# Editing a minibinder against a Bacillales GTPase

A phenylalanine sits on a helix of our target, a GTPase from Bacillales (possibly just one domain of it). Acidic side chains flank that ring, with a leucine and a proline farther along the helix.

The target sequence: MTIEMKNDLLNLPSLQLKMDTIVFENIDTKPNWSKAFEQLDGLLHKVANNFNYFIAKNDGELPSSTTYWTLYMDIASKLLYFTGLAHANLIAEDDMDARAHVSKFYELSASCIPNAHTENNEELLSEIQKSIYQLSGEEVKLTVADNVEQCIKAFKKFAESYEK

The starting binder, 64 residues long: MTEKEFRALLKRKRKVLKQQLTEENLKIYDKAVEEAIKKAKTEEERIKYAKEVWRFGVKLVNNQ

This is the structural model for those sequences.
């Protein structure tokens, strides 16, 4: 890792706490879906922009075996989920385009889970499944990544289109 | 929130802070949680003290 790349790394523990605080205060205790969505979407854009920077710097590939990128994908999967959840609670019941958009966020969140077999990630996957059922009334087979490389590939496709 | 929901929420969020707190600061955080449980008598107080104790935990992490 070059000196330049070290300076551009996100402070992942700090980012995780910021995300968890937004969720705790605006979802878990007393829902404020508009505030949750605004703040979570802002973080997601920051993460996607940073991700695109590193993809470009590394000719389209990132080292998938590092602790950093594993934690990066763990945070990204949760951001996708919670942003989708907040959005789902703001859209009109009959807005089918918005519902499809939220469904894509949920499916992508599942695809970005870096280790689906940990206790915390199994809980997240269960929550994603419940939220999809609440959104559509259907049980959808979710694609779960086998490794961090697959997570990075899924998120790359999303981040390419999510630029601001 | 009910007292049962309050205790469950605090337990789940402790898992998050434990990942980033030293053992010493986790003990300090746990003491603050126990005080919040003792003080919170109404559903609105449980929300208020849950947020306060979380912010305290985050401050502990940031000051390490």
């Amino acid at each position: 890792m070059t000196i330049e790349m070290k300076n551009d790394l996100l402070n992942l523990p700090s980012l995780q706490l910021k995300m968890d605080t937004i969720v705790f205060e605006n979802i878990d205790t007393k829902p404020n879906w508009s505030k949750a969505f605004e703040q979570l979407d802002g973080l997601l854009h920051k993460v996607a922009n940073n991700f695109n920077y590193f993809i470009a710097k590394n000719d389209g590939e990132l080292p998938s075996s590092t602790t950093y990128w594993t934690l990066y994908m763990d945070i990204a999967s949760k951001l996708l989920y919670f942003t989708g959840l907040a959005h789902a609670n703001l859209i009109a019941e009959d807005d089918m385009d918005a519902r499809a958009h939220v469904s894509k966020f949920y499916e992508l969140s599942a695809s970005c889970i870096p280790n689906a077999h940990t206790e915390n990630n199994e809980e997240l996957l269960s929550e994603i499944q419940k939220s999809i059922y609440q959104l559509s009334g259907e049980e959808v087979k979710l694609t779960v990544a086998d490794n961090v490389e697959q997570c990075i590939k899924a998120f790359k496709k999303f981040a390419e289109s999510y630029e601001k | 929130m009910t007292e049962k929901e309050f205790r469950a929420l605090l337990k789940r969020k402790r898992k998050v802070l434990k990942q980033q707190l030293t053992e010493e600061n986790l003990k300090i955080y746990d003491k603050a949680v126990e005080e919040a449980i003792k003080k919170a008598k109404t559903e609105e107080e449980r929300i208020k003290y849950a947020k306060e104790v979380w912010r305290f935990g985050v401050k502990l992490v940031n000051n390490q």

All structures and binding effects here are computed, not measured. The binder meets the target mainly through helices 1 and 3. Every edit is to the binder, and each mutant is built on and compared with the incumbent, the best design so far.

## Q to V at position 20

Q: How does a short, branched side chain fare in helix 1?

A: It ranks worse. Binder Q20 rests against target P13 and hydrogen-bonds to its backbone. Valine cannot make that bond, which may be why the mutant has no reliable placement.

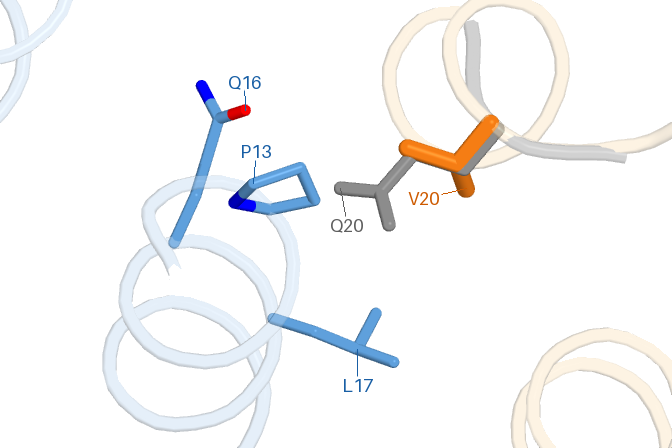
Q to V at position 20 near target P13, Q16 and L17, with the old side chain gray, the new one orange and the target blue. In every panel, a dashed line is a polar contact in that particular model; some don't hold up in repeat predictions, and the text doesn't count them.

## E to D at position 43

Q: What does shortening an acid in helix 3 do?

A: The ranking is essentially unchanged. Neither side chain makes lasting contact with the target, and the starting design stays.

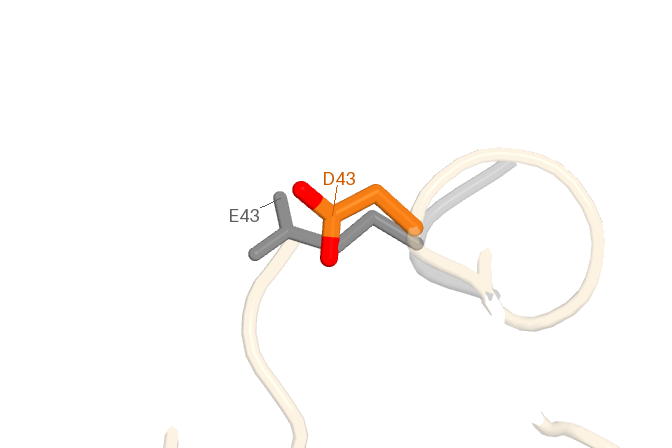
E to D at position 43, with no target residue close enough to draw.

## V to Y at position 16, Q to Y at 20, W to H at 54

Q: How do two tyrosines and a histidine fare?

A: The calculation strongly disfavors them. Binder V16 lay against target D20, while binder W54 covered target D20, T21 and F24. These contacts and the bond to target P13 are disturbed together, and no dependable complex emerges.

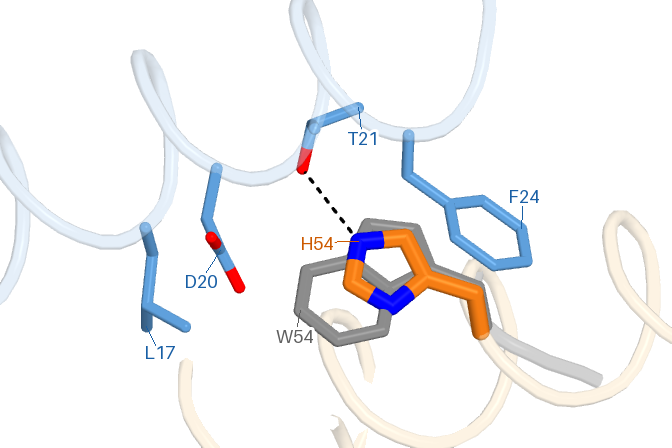
W to H at position 54, beside target D20, T21 and F24.

## L to E at position 9, I to V at 47, A to L at 50

Q: What comes of adding a charge and resizing two nonpolar residues?

A: A large predicted loss, with the binding mode uncertain. Binder L9 and A50 both touched target F24, while binder I47 only grazed target T29. Charge or crowding beside the ring could be responsible.

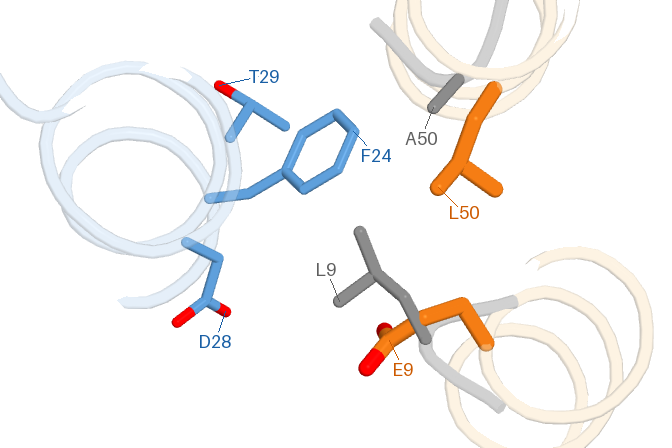
L to E at position 9 and A to L at 50, near target F24, D28 and T29.

## W to Q at position 54

Q: Can glutamine stand in for tryptophan?

A: This mutant is far less likely to bind, by the model, which cannot place it confidently. Binder W54 hydrogen-bonds to target T21 while covering its neighbors. Glutamine can also donate a hydrogen bond, so the broad ring is probably what is missed.

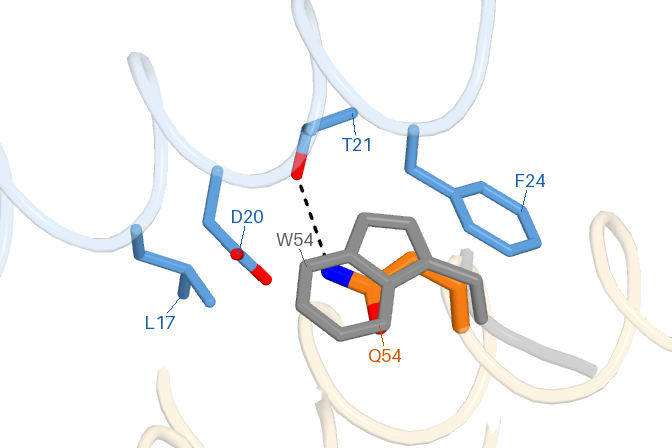
W to Q at position 54, beside target D20, T21 and F24.

## M to V at position 1, Q to V at 19, Q to V at 20

Q: What do three valines do?

A: They rank far worse, with no settled pose. Binder M1 leaned on target T29, and binder Q19 brushed target Q16 and N120. The drop exceeds that from position 20 alone, suggesting that at least one added edit also costs something.

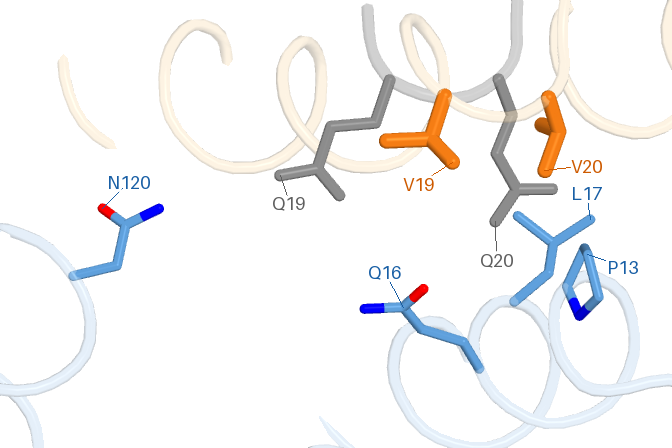
Q to V at positions 19 and 20, near target P13, Q16 and N120.

## R to F at position 46

Q: What happens when a helix 3 arginine turns aromatic?

A: A large predicted gain makes this the new incumbent. Neither residue steadily touches the target, but binder L10 now reaches target F24. The phenylalanine may adjust how the binder's helices pack, though the contacts cannot establish that.

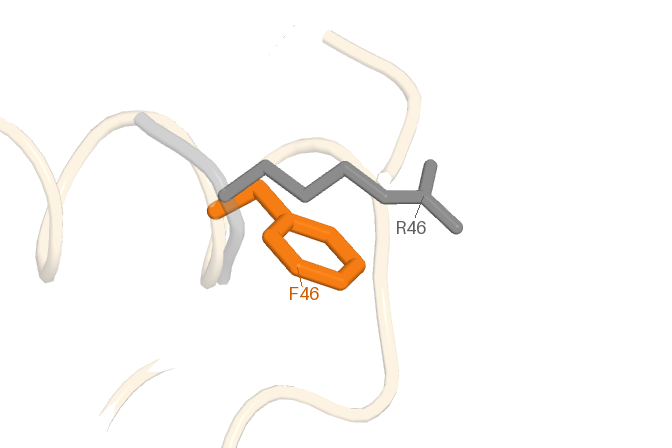
R to F at position 46, with no target residue within drawing range.

## M to Y at position 1, K to N at 51, V to W at 58

Q: How do two new rings and an asparagine fare?

A: They are heavily disfavored by the calculation. Binder M1 met target T29, binder K51 lay along target E25 and T29, and binder V58 touched target L17. Without a trustworthy new pose, the blame cannot be divided.

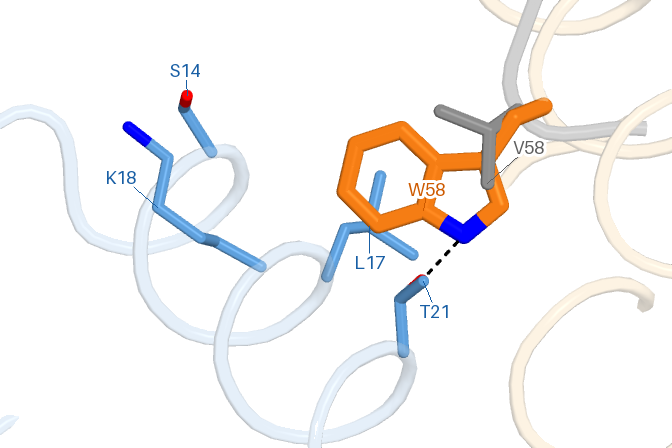
V to W at position 58, near target L17, K18 and T21.

## L to I at position 10, K to R at 13, I to Y at 47

Q: What do two conservative edits and a tyrosine bring?

A: A far worse ranking, which the contacts do not explain. Binder positions 10 and 13 still touch target F24. Binder R13 keeps the salt bridge to target D28 and adds one to target D20, while binder Y47 settles against target T29 and K30.

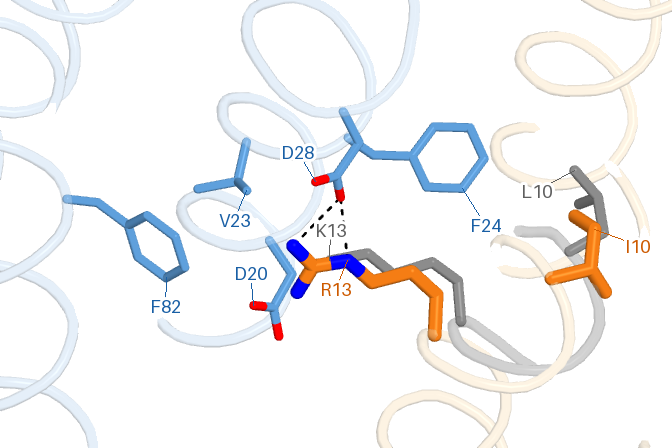
K to R at position 13 and L to I at 10, near target D20, F24 and D28.

## K to E at position 13

Q: What does reversing this helix 1 charge do?

A: It brings a predicted loss. Binder E13 still touches target F24, but the salt bridge to target D28 disappears, and binder L10 leaves the ring. Placing an acid beside an acid likely outweighs the contacts gained with target N120 and L17.

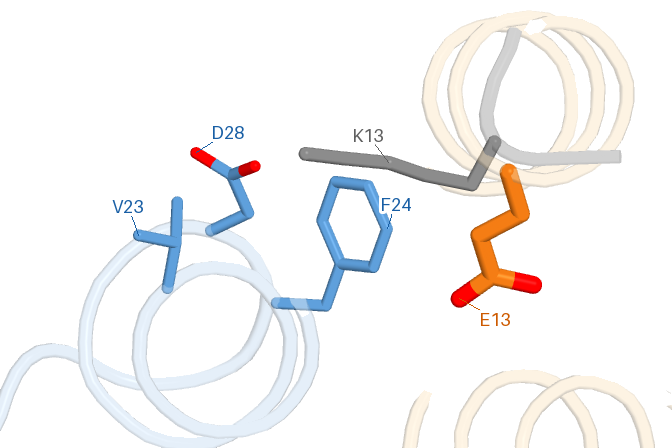
K to E at position 13, beside target V23, F24 and D28.

## L to F at position 9, R to K at 12, W to F at 54

Q: How do two phenylalanines and a lysine rank?

A: Far worse, and the complex is unresolved. Binder L9 touched target F24 and D28, and binder R12 skimmed the latter. Phenylalanine at 54 is smaller than tryptophan and cannot hydrogen-bond to target T21, a plausible but unisolated cause.

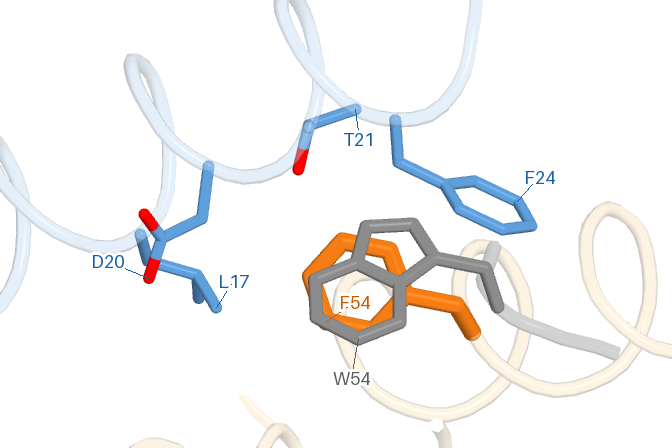
W to F at position 54, beside target D20, T21 and F24.

## V to F at position 58

Q: What does a ring here do on its own?

A: Binding becomes much less likely, by the model, and no convincing pose appears. Binder V58 sat against target L17. Both phenylalanine and the earlier tryptophan may be too bulky for that space.

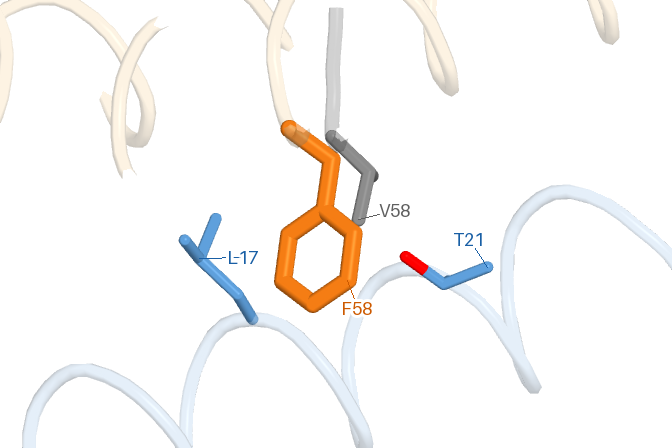
V to F at position 58, beside target L17 and T21.

## L to Y at position 10, K to Y at 13, R to A at 55

Q: How does trading two positive charges and a leucine for tyrosines and alanine fare?

A: The calculation disfavors it. Binder Y13 hydrogen-bonds to target D28 and the backbone of target F24, but binder positions 9 and 10 lose the ring. Salt bridges from positions 13 and 55 to target D28 and E25 also vanish, and a new one from binder R12 to target E127 apparently cannot compensate.

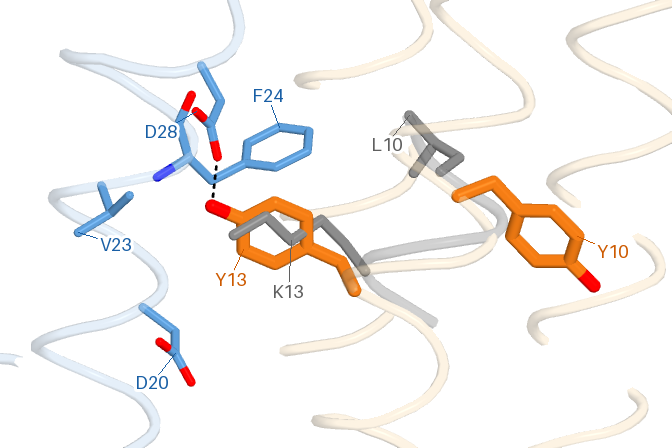
K to Y at position 13 and L to Y at 10, near target D20, F24 and D28.

## L to M at position 9, L to K at 10, R to H at 55

Q: What follows from replacing two leucines and an arginine?

A: A steep predicted loss, with no clear binding mode. Both binder leucines touched target F24, and binder R55 paired with target E25. Lysine is less suited to nonpolar packing and histidine is mostly neutral, so either could contribute.

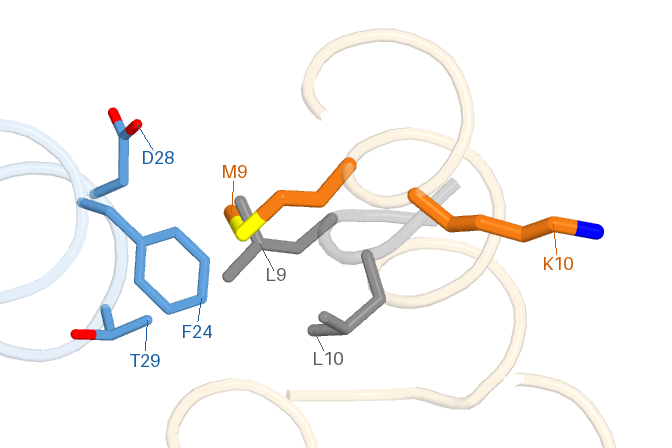
L to M at position 9 and L to K at 10, near target F24, D28 and T29.

## Q to Y at position 20, Y to F at 29, R to K at 55

Q: How do edits across all three helices fare?

A: This mutant ranks worse. Binder Y20 hydrogen-bonds to target Q16 instead of the target P13 backbone, and binder K55 scarcely reaches target E25. Those changes may outweigh a new salt bridge from binder K13 to target D20. Position 29 stays off the interface.

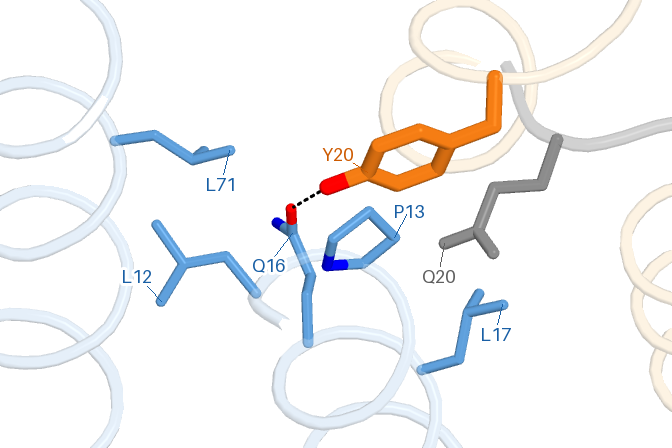
Q to Y at position 20, near target P13, Q16 and L17.

## A to V at position 50

Q: What does a little more bulk do in helix 3?

A: It is disfavored by the calculation. Binder V50 still touches target F24, and binder K51 gains a hydrogen bond to the target E25 backbone, but binder M1 loses target T29. The spot may be tight, consistent with the earlier leucine mutant.

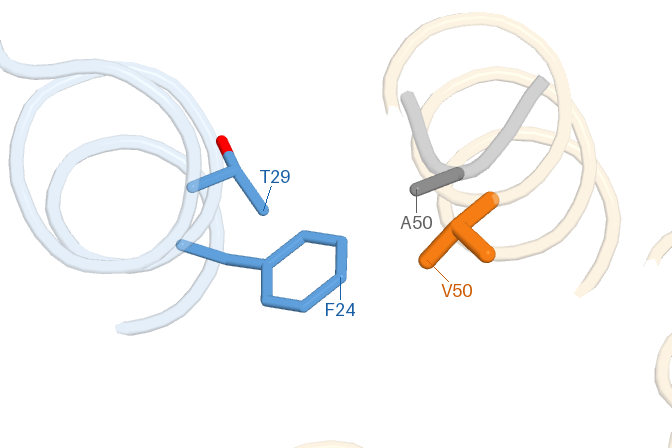
A to V at position 50, beside target F24 and T29.

## L to F at position 10, Q to R at 20, N to Q at 62

Q: How do three larger side chains fare?

A: They rank better, and this mutant becomes the incumbent. Binder R20 keeps the bond to the target P13 backbone, adds one to target Q16, and lies along target Q16 and L17. Binder F10 retains target F24, binder I47 now meets target K30, and position 62 makes no lasting contact. Arginine's reach may help, but no edit is isolated.

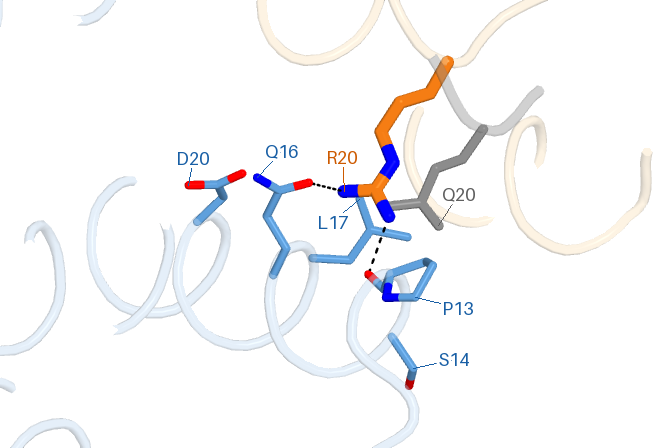
Q to R at position 20, near target P13, Q16 and L17.

## I to E at position 47, K to E at 51, R to V at 55

Q: What happens when helix 3 turns more acidic?

A: The predicted loss is large. Binder E47 only grazes target K30, binder E51 leaves target E25 and T29, and binder V55 has no salt bridge to target E25. Binder A50 also loses target F24, and binder R20 loses target L17. Repulsion from the acidic surface is a likely contributor.

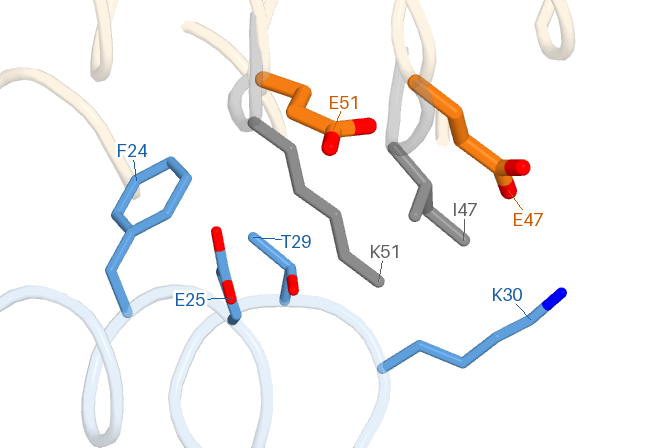
K to E at position 51 and I to E at 47, near target E25, T29 and K30.

## The resulting design

The overall best carries R to F at position 46, L to F at 10, Q to R at 20 and N to Q at 62. It ranks far better than the start, with a confidently predicted interface.

Its sequence: MTEKEFRALFKRKRKVLKQRLTEENLKIYDKAVEEAIKKAKTEEEFIKYAKEVWRFGVKLVQNQ

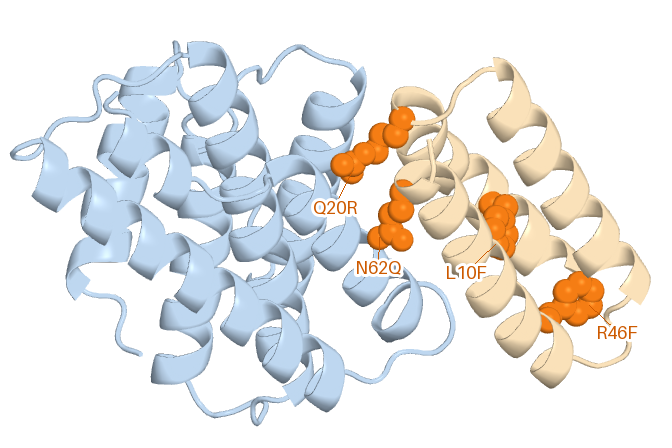
The whole final complex, with the target pale blue, the binder pale orange and the changed side chains as orange spheres.

## What this target wants

The predictions favor enclosing target F24 with nonpolar side chains at binder positions 9 and 10, a small alanine at 50, and tryptophan at 54, which also hydrogen-bonds to target T21.

Around that center, they favor positive charge. Binder R12 and K13 pair with target D28, binder R55 with target E25, and binder K15 with target E123, while binder K51 lies along target E25 and T29. Position 20 appears to suit a long hydrogen-bond donor that reaches the target P13 backbone. Phenylalanine at 46 is favored even without steady target contact.

The calculations argue against an acid at 13, an acidic face on helix 3, valine at 20, extra bulk at 50 or 58, and smaller replacements for the tryptophan at 54.